# Reading a nanobody interface, substitution by substitution

The target is a bacterial GyrI-like small molecule binding domain-containing protein.

Target sequence: MGGKYAKALHKGTYEKLSEAYRYLLLKWLPDSGFELRDQPCFEVYLNRDPRRTKPENLKTEIYIPIK

Starting nanobody, numbered sequentially along the chain: QVQLVESGGGLVQAGGSLRLSCAASGRISGLYFTGWYRQAPGKQRELVAAIFEDDVTEYGDFVKGRFTISRGNAKNTVYLQMNSLSVEDTAVYYCAAVSLRRLSPGSGQWRIYRYWGQGTQVTVSS

Here is the predicted structure of the unmutated complex.
Amino acid sequence: MGGKYAKALHKGTYEKLSEAYRYLLLKWLPDSGFELRDQPCFEVYLNRDPRRTKPENLKTEIYIPIK
Amino acid sequence: QVQLVESGGGLVQAGGSLRLSCAASGRISGLYFTGWYRQAPGKQRELVAAIFEDDVTEYGDFVKGRFTISRGNAKNTVYLQMNSLSVEDTAVYYCAAVSLRRLSPGSGQWRIYRYWGQGTQVTVSS
């Protein structure tokens, strides 16, 4: 829970969320110079009603524990 | 819990080829991707190629079809075939692997484990 996190906002479908993780883990994190902390990553879903939101407008925050 | 051992680096003349191997050992089930990064002196580490658990591949833009990542029959080894090498490909090449573990089904929480090999030098002479 506590400690430093990198936060990324994904705007798009849940199916395209996997592509966001591929980018974050494959390219962003290695290029950043940060190291992972031994803590969980987590998602925060920012949509009050995802059934009433166009899929391309869904918003998910991704939190990666870094040091 | 995952150990990565690279091999196949060395000295090669421009236009030549090399085949890098990365052997994984330990708890290799659940790997999300395995791949290679490279770092030349004074430059940032950059993605070369990766292969995911569903056999999707990704390549760095500089590869331009010259390199091919593949998985061995036993799936504990990943190969990088490097063709049409140029001096700009000179770097230390690192094998890397990532695993993801969900804390519970349907949760928005998981752990990321990242593993690096020791690196293998590739030197391309003119």

Every structure and binding outcome here is a prediction from a modelled interface, not a measurement.

## CDR2 and CDR3 contacts

After D54Y, R111P and R114N, the binder is predicted to bind more loosely. The original residues form salt bridges with target R22, D38 and E35, respectively, and all three replacements are uncharged. Lost charge pairing is a plausible cause, but the variant cannot be placed reliably on the target. The starting sequence remains the working design.

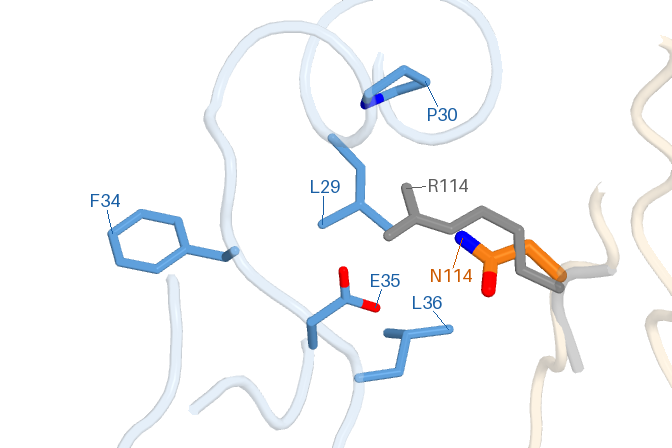
R114N, overlaid on the earlier design's pose, with the old side chain gray, the new one orange and target L29, F34 and E35 blue. Only one of the repeated predictions is pictured each time, with dashes for its possible hydrogen bonds; some don't hold up in repeat predictions, and the text doesn't count them.

The prediction for F52Y, L103V and G108F is that binding is flat. Y52 keeps target R22 but loses L26, and binder V56 also leaves R22. V103 still rests on target P40, while F108 loses glycine's backbone hydrogen bond to target E43. The contacts do not explain why these losses cost so little, and the variant is set aside.

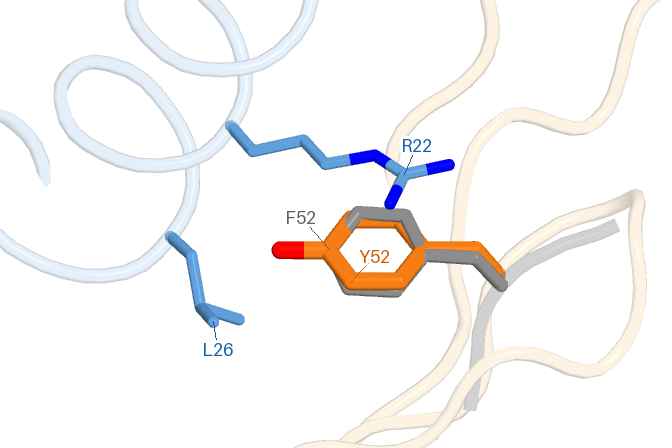
F52Y beside target R22 and L26.

Q109I leaves predicted affinity as is. Glutamine only grazes target P40, C41 and F42, whereas isoleucine settles against P40. That added nonpolar contact apparently offers little, so Q109 stays.

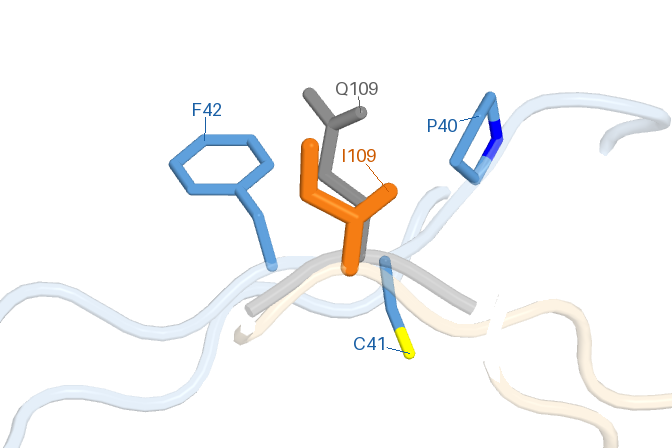
Q109I beside target P40, C41 and F42.

## Around target Y21 and L25

Once F33V and L100M are in place, the binder is expected to bind as before. F33 lies against target L25 and L26, but the smaller valine scarcely reaches L26. Binder position 100 trades target L25 for Y21. Elsewhere, binder W110 stops packing against target C41, and binder R114 loses its polar links to target F34 and E35. The working design is unchanged.

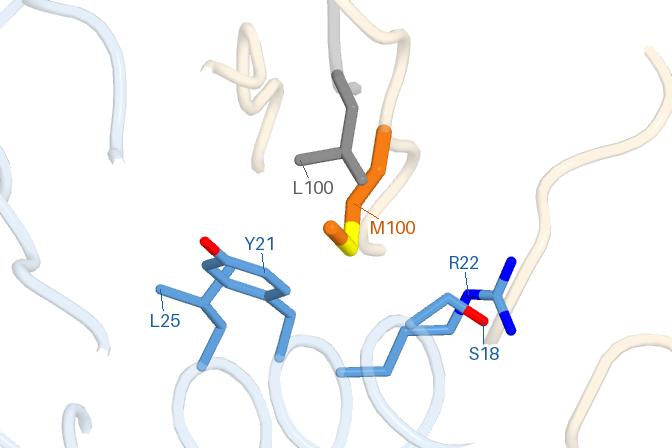
L100M among target S18, Y21, R22 and L25.

With E58D and W110I, predicted affinity rises, and both enter the working design. The shorter acid at 58 exchanges contact with target L26 for a salt bridge to K27. I110 keeps target Y21 and the backbone hydrogen bond to C41, and now lies against E43. Binder L100 gains target Y21, although binder Y32 loses target L25 and binder R114 loses a hydrogen bond. Either substitution, or both, could supply the benefit.

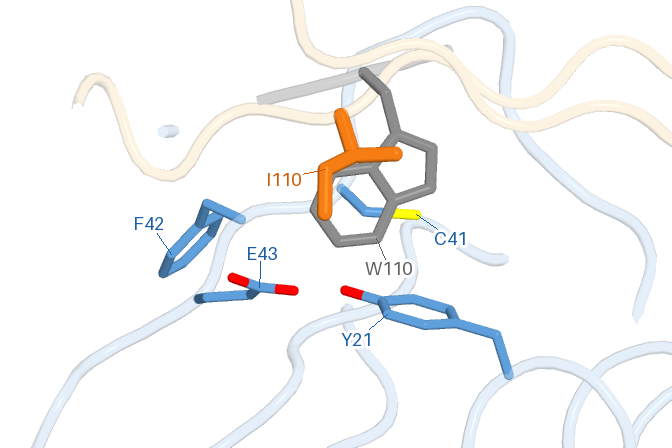
W110I beside target Y21, C41, F42 and E43.

After L100M alone, the binder is predicted to bind more tightly, and the substitution is kept. Leucine touches target Y21 and L25, while methionine touches only Y21, and binder Y32 regains L25. The flexible, unbranched side chain may give its neighbours room to settle. The earlier flat result included F33V and a different background, so it was not a clean test of methionine.

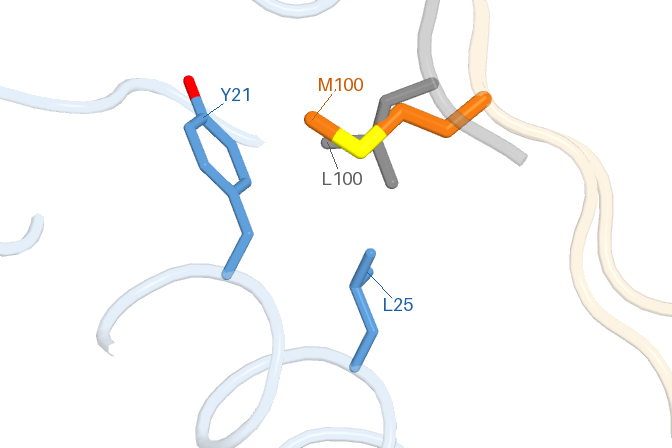
L100M beside target Y21 and L25.

## The target helix and the loop beyond it

For Y113T, the call is that predicted binding is flat. Tyrosine only brushes target L36 and D38, and threonine brushes just L36. There seems to be little contact to lose in this model, and Y113 stays.

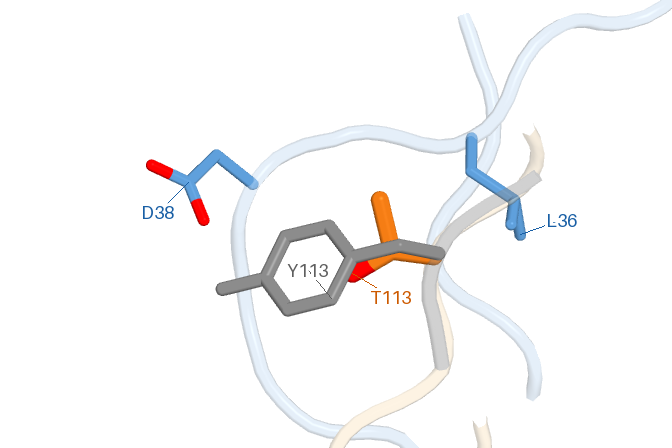
Y113T near target L36 and D38.

Together, F33M and F52L weaken predicted affinity and are dropped. M33 keeps target L26 but loses L25, and L52 keeps target R22 but loses L26. Binder framework residues Y37 and L47 also stop packing against L26, and binder Y32 leaves target Y21. The two rings may support a shared hydrophobic patch, though their separate contributions are unresolved.

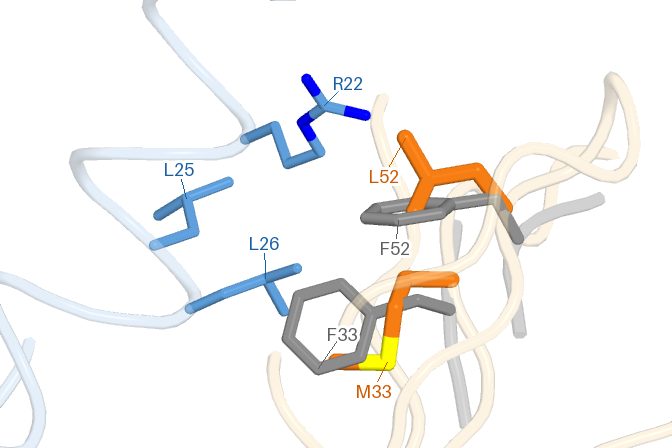
F52L and F33M around target R22, L25 and L26.

Once R114Y is made, the binder is predicted to hold the target more tightly. In the design it is compared with, arginine contacts only target L29 and no longer has a salt bridge. Tyrosine nestles among target L25, L29, P30 and L36 and hydrogen bonds to the L25 backbone. Binder Y32 also gains a hydrogen bond to the target R22 backbone, while binder I112 loses target Y21. A ring with a polar tip seems well suited to this nonpolar site with an available backbone partner. Y114 joins the working design.

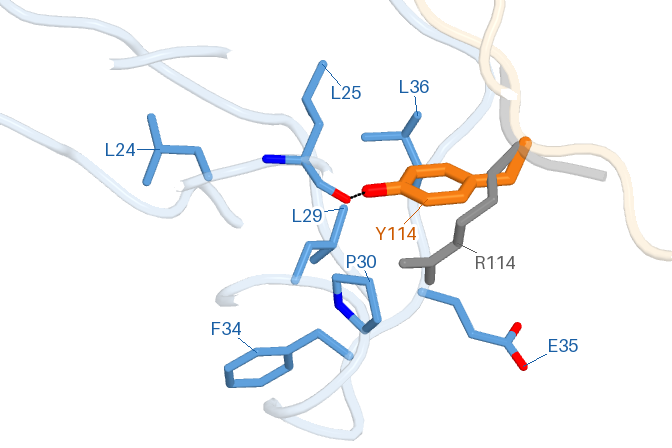
R114Y among target L25, L29, P30 and L36.

With Y32G, L103G and Y114A, predicted affinity falls sharply. These truncations remove the side chain at 32 that lies along target Y21, R22 and L25, the leucine on target P40, and the ring at 114. Added glycines may also loosen the loops. No dependable bound arrangement emerges, so the new contacts are unknown, and the variant is discarded.

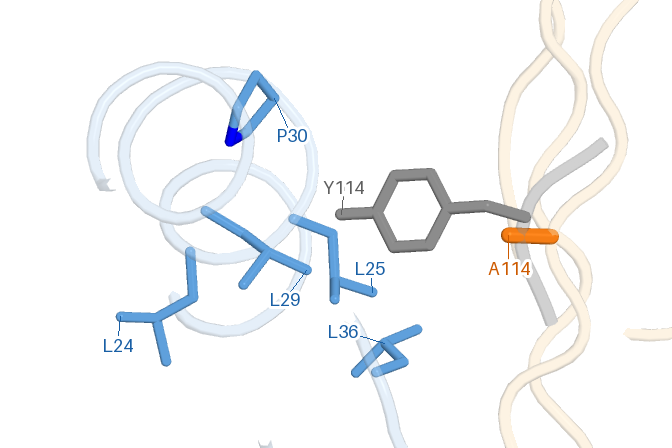
Y114A with target L25, L29, P30 and L36.

After V56S, the binder is expected to bind as before. Serine hydrogen bonds to target R22, where valine simply leaned on it. Binder D58 switches its salt bridge from target K27 to R22, and binder A50 loses target L26. The gains and losses appear to cancel, and V56 stays.

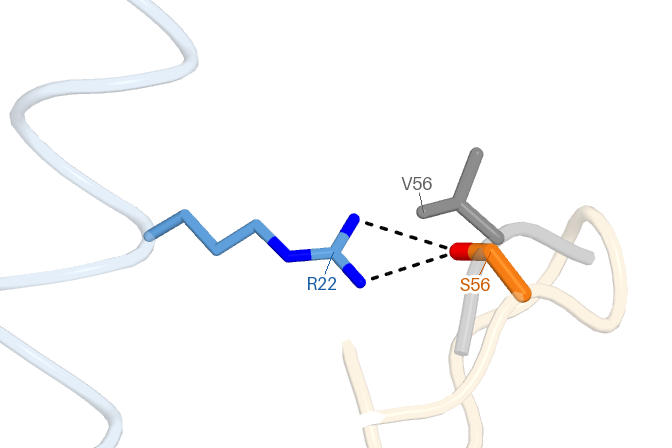
V56S beside target R22.

The prediction for Y114K is that binding is far down. Lysine merely skims target L25, P30 and L36 and lacks tyrosine's hydrogen bond. Binder Q109 loses target P40, and binder Y113 loses a hydrogen bond it now makes to target D38. As with arginine, a flexible, charged chain seems a poor match for this patch, so Y114 is retained.

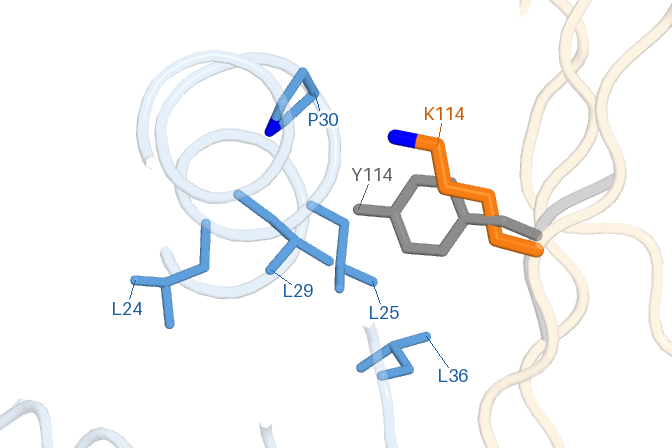
Y114K among target L25, L29, P30 and L36.

Y114L greatly weakens predicted affinity and is not kept. Leucine makes only glancing contact with target L29 and L36, and the hydrogen bonds from binder Y32 to target R22 and binder Y113 to target D38 disappear. Hydrophobicity alone seems insufficient, since leucine lacks tyrosine's reach, flat ring and hydroxyl.

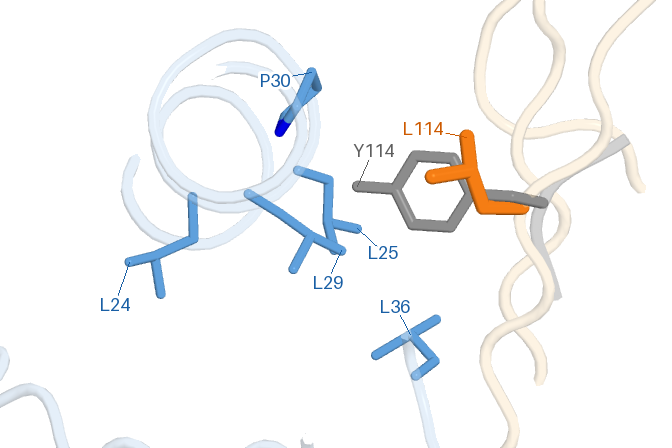
Y114L among target L25, L29, P30 and L36.

## CDR3 along the target strand, and the flanking contacts

Once G108P, Q109M and I112V are introduced, the binder is expected to bind more tightly, and all three are carried forward. P108 preserves the backbone hydrogen bond to target E43 and adds packing against E43 and Y45. M109 still meets target P40, and V112 still meets target L25, L36 and C41. Proline makes the new contacts and may stiffen the loop, but no variant isolates its effect.

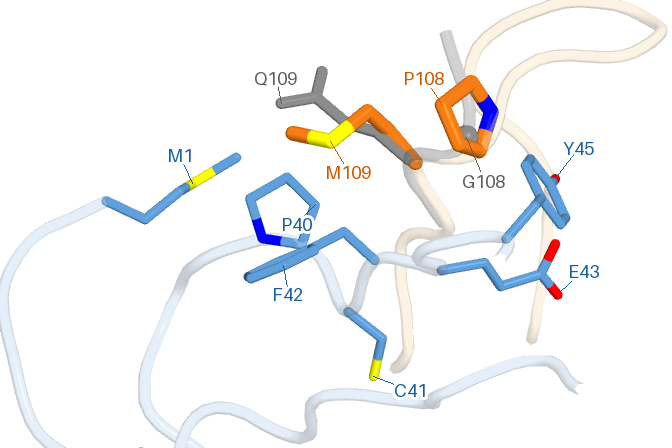
G108P and Q109M along target P40, F42, E43 and Y45.

With Y114L in this updated background, predicted affinity again falls steeply. Leucine hardly reaches target L29 and L36. Binder Y32 and F33 both lose target L25, and Y32 loses its hydrogen bond to target R22. This suggests that Y114, which stays, also helps seat CDR1 against the helix.

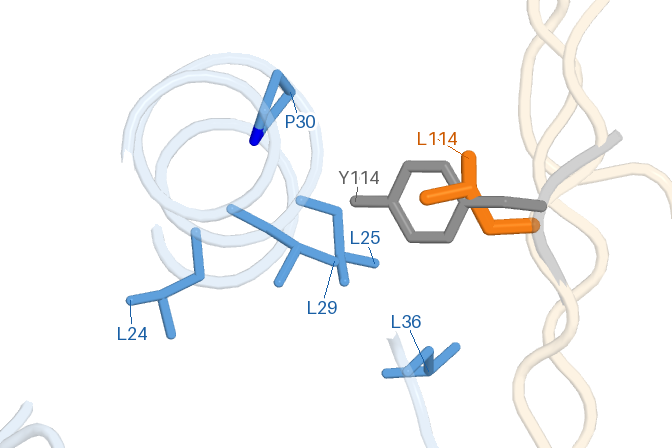
Y114L beside target L25, L29, P30 and L36.

After M109D and Y113R, the binder is predicted to bind much as it did. Aspartate gives up close contact with target P40, while arginine turns the hydrogen bond to target D38 into a salt bridge. Binder R111 gains contact with target Q39, but binder D58 loses its pairing with target K27. These exchanges may offset each other, and neither substitution is kept.

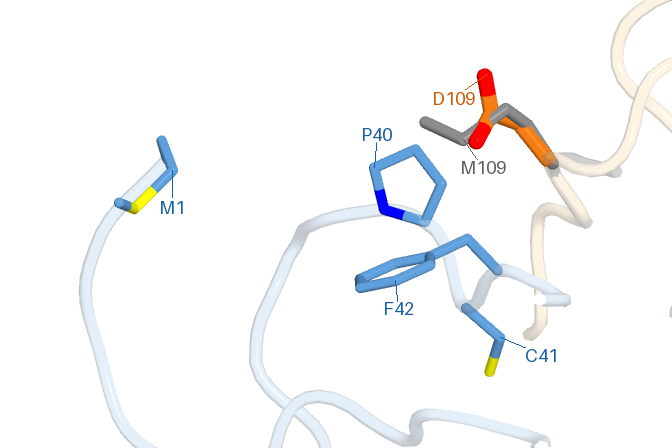
M109D near target P40, C41 and F42.

For M109W, the computed call is that binding is flat. Tryptophan keeps target P40 and extends onto F42, with no evident benefit. As with isoleucine earlier, extra contact at 109 seems to matter little, and methionine stays.

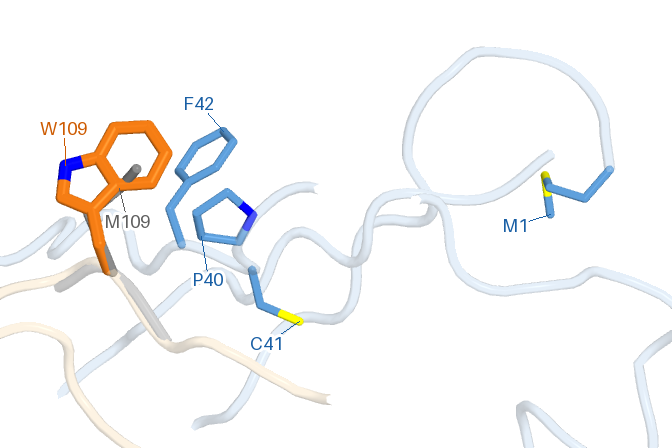
M109W near target P40, C41 and F42.

D58N and R111N together weaken predicted affinity and are dropped. N58 still touches target L26 but loses the salt bridge to K27. N111 loses the salt bridge to target D38 and most of its contact with P40, and binder Y113 also lets go of D38. Removing complementary charges probably contributes, although the cost cannot be assigned to one position.

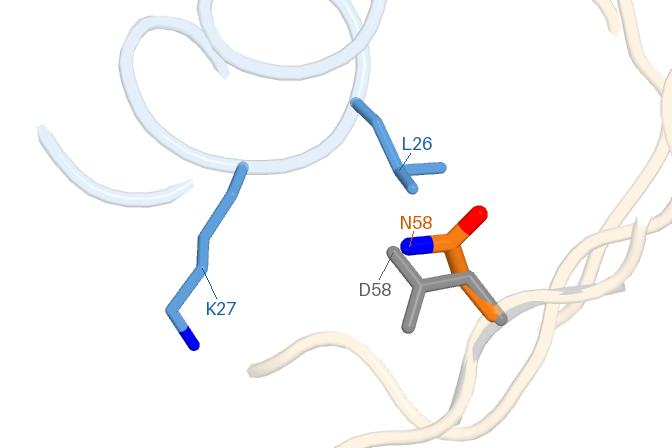
D58N beside target L26 and K27.

## The whole interface

The best design carries E58D, L100M, G108P, Q109M, W110I, I112V and R114Y. It is predicted to bind far better than the starting nanobody, with moderate confidence in the modelled interface.

Final sequence: QVQLVESGGGLVQAGGSLRLSCAASGRISGLYFTGWYRQAPGKQRELVAAIFEDDVTDYGDFVKGRFTISRGNAKNTVYLQMNSLSVEDTAVYYCAAVSMRRLSPGSPMIRVYYYWGQGTQVTVSS

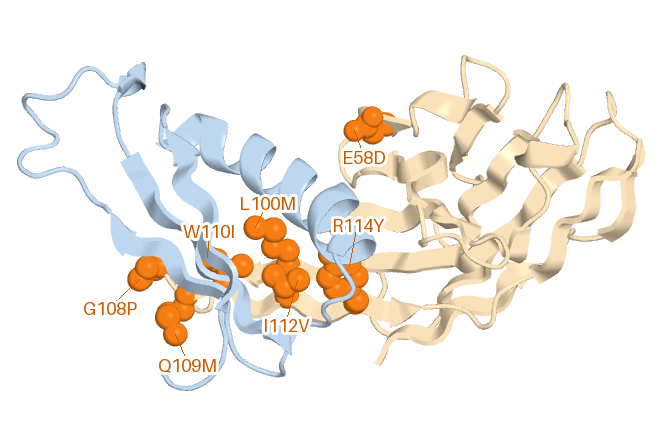
The final complex, with the target pale blue, the binder pale orange and side chains that differ from the start as orange spheres.

The predictions favor a binder that covers the target's nonpolar surface at L25, L26, L29, P30 and L36. The clearest preference is for tyrosine at binder position 114, where it combines broad packing with a hydrogen bond to the target backbone. Binder aromatics Y32, F33, Y37 and F52 cover the adjoining helix surface, and methionine at 100 is favored against target Y21.

Along the target strand, the favored CDR3 keeps backbone hydrogen bonds from 108 to target E43 and from 110 to target C41, with compact nonpolar residues at 108, 110 and 112. Around these contacts, binder acids at 54 and 58 pair with target R22 and K27, and binder R111 pairs with target D38. Both sets of preferences rest on combined substitutions and are less certain. Binder positions 56, 109 and 113 tolerate variety.

The models argue against arginine, lysine or leucine at 114, against replacing both rings at 33 and 52, against truncating 32, 103 and 114 together, and against neutralizing several salt bridges at once.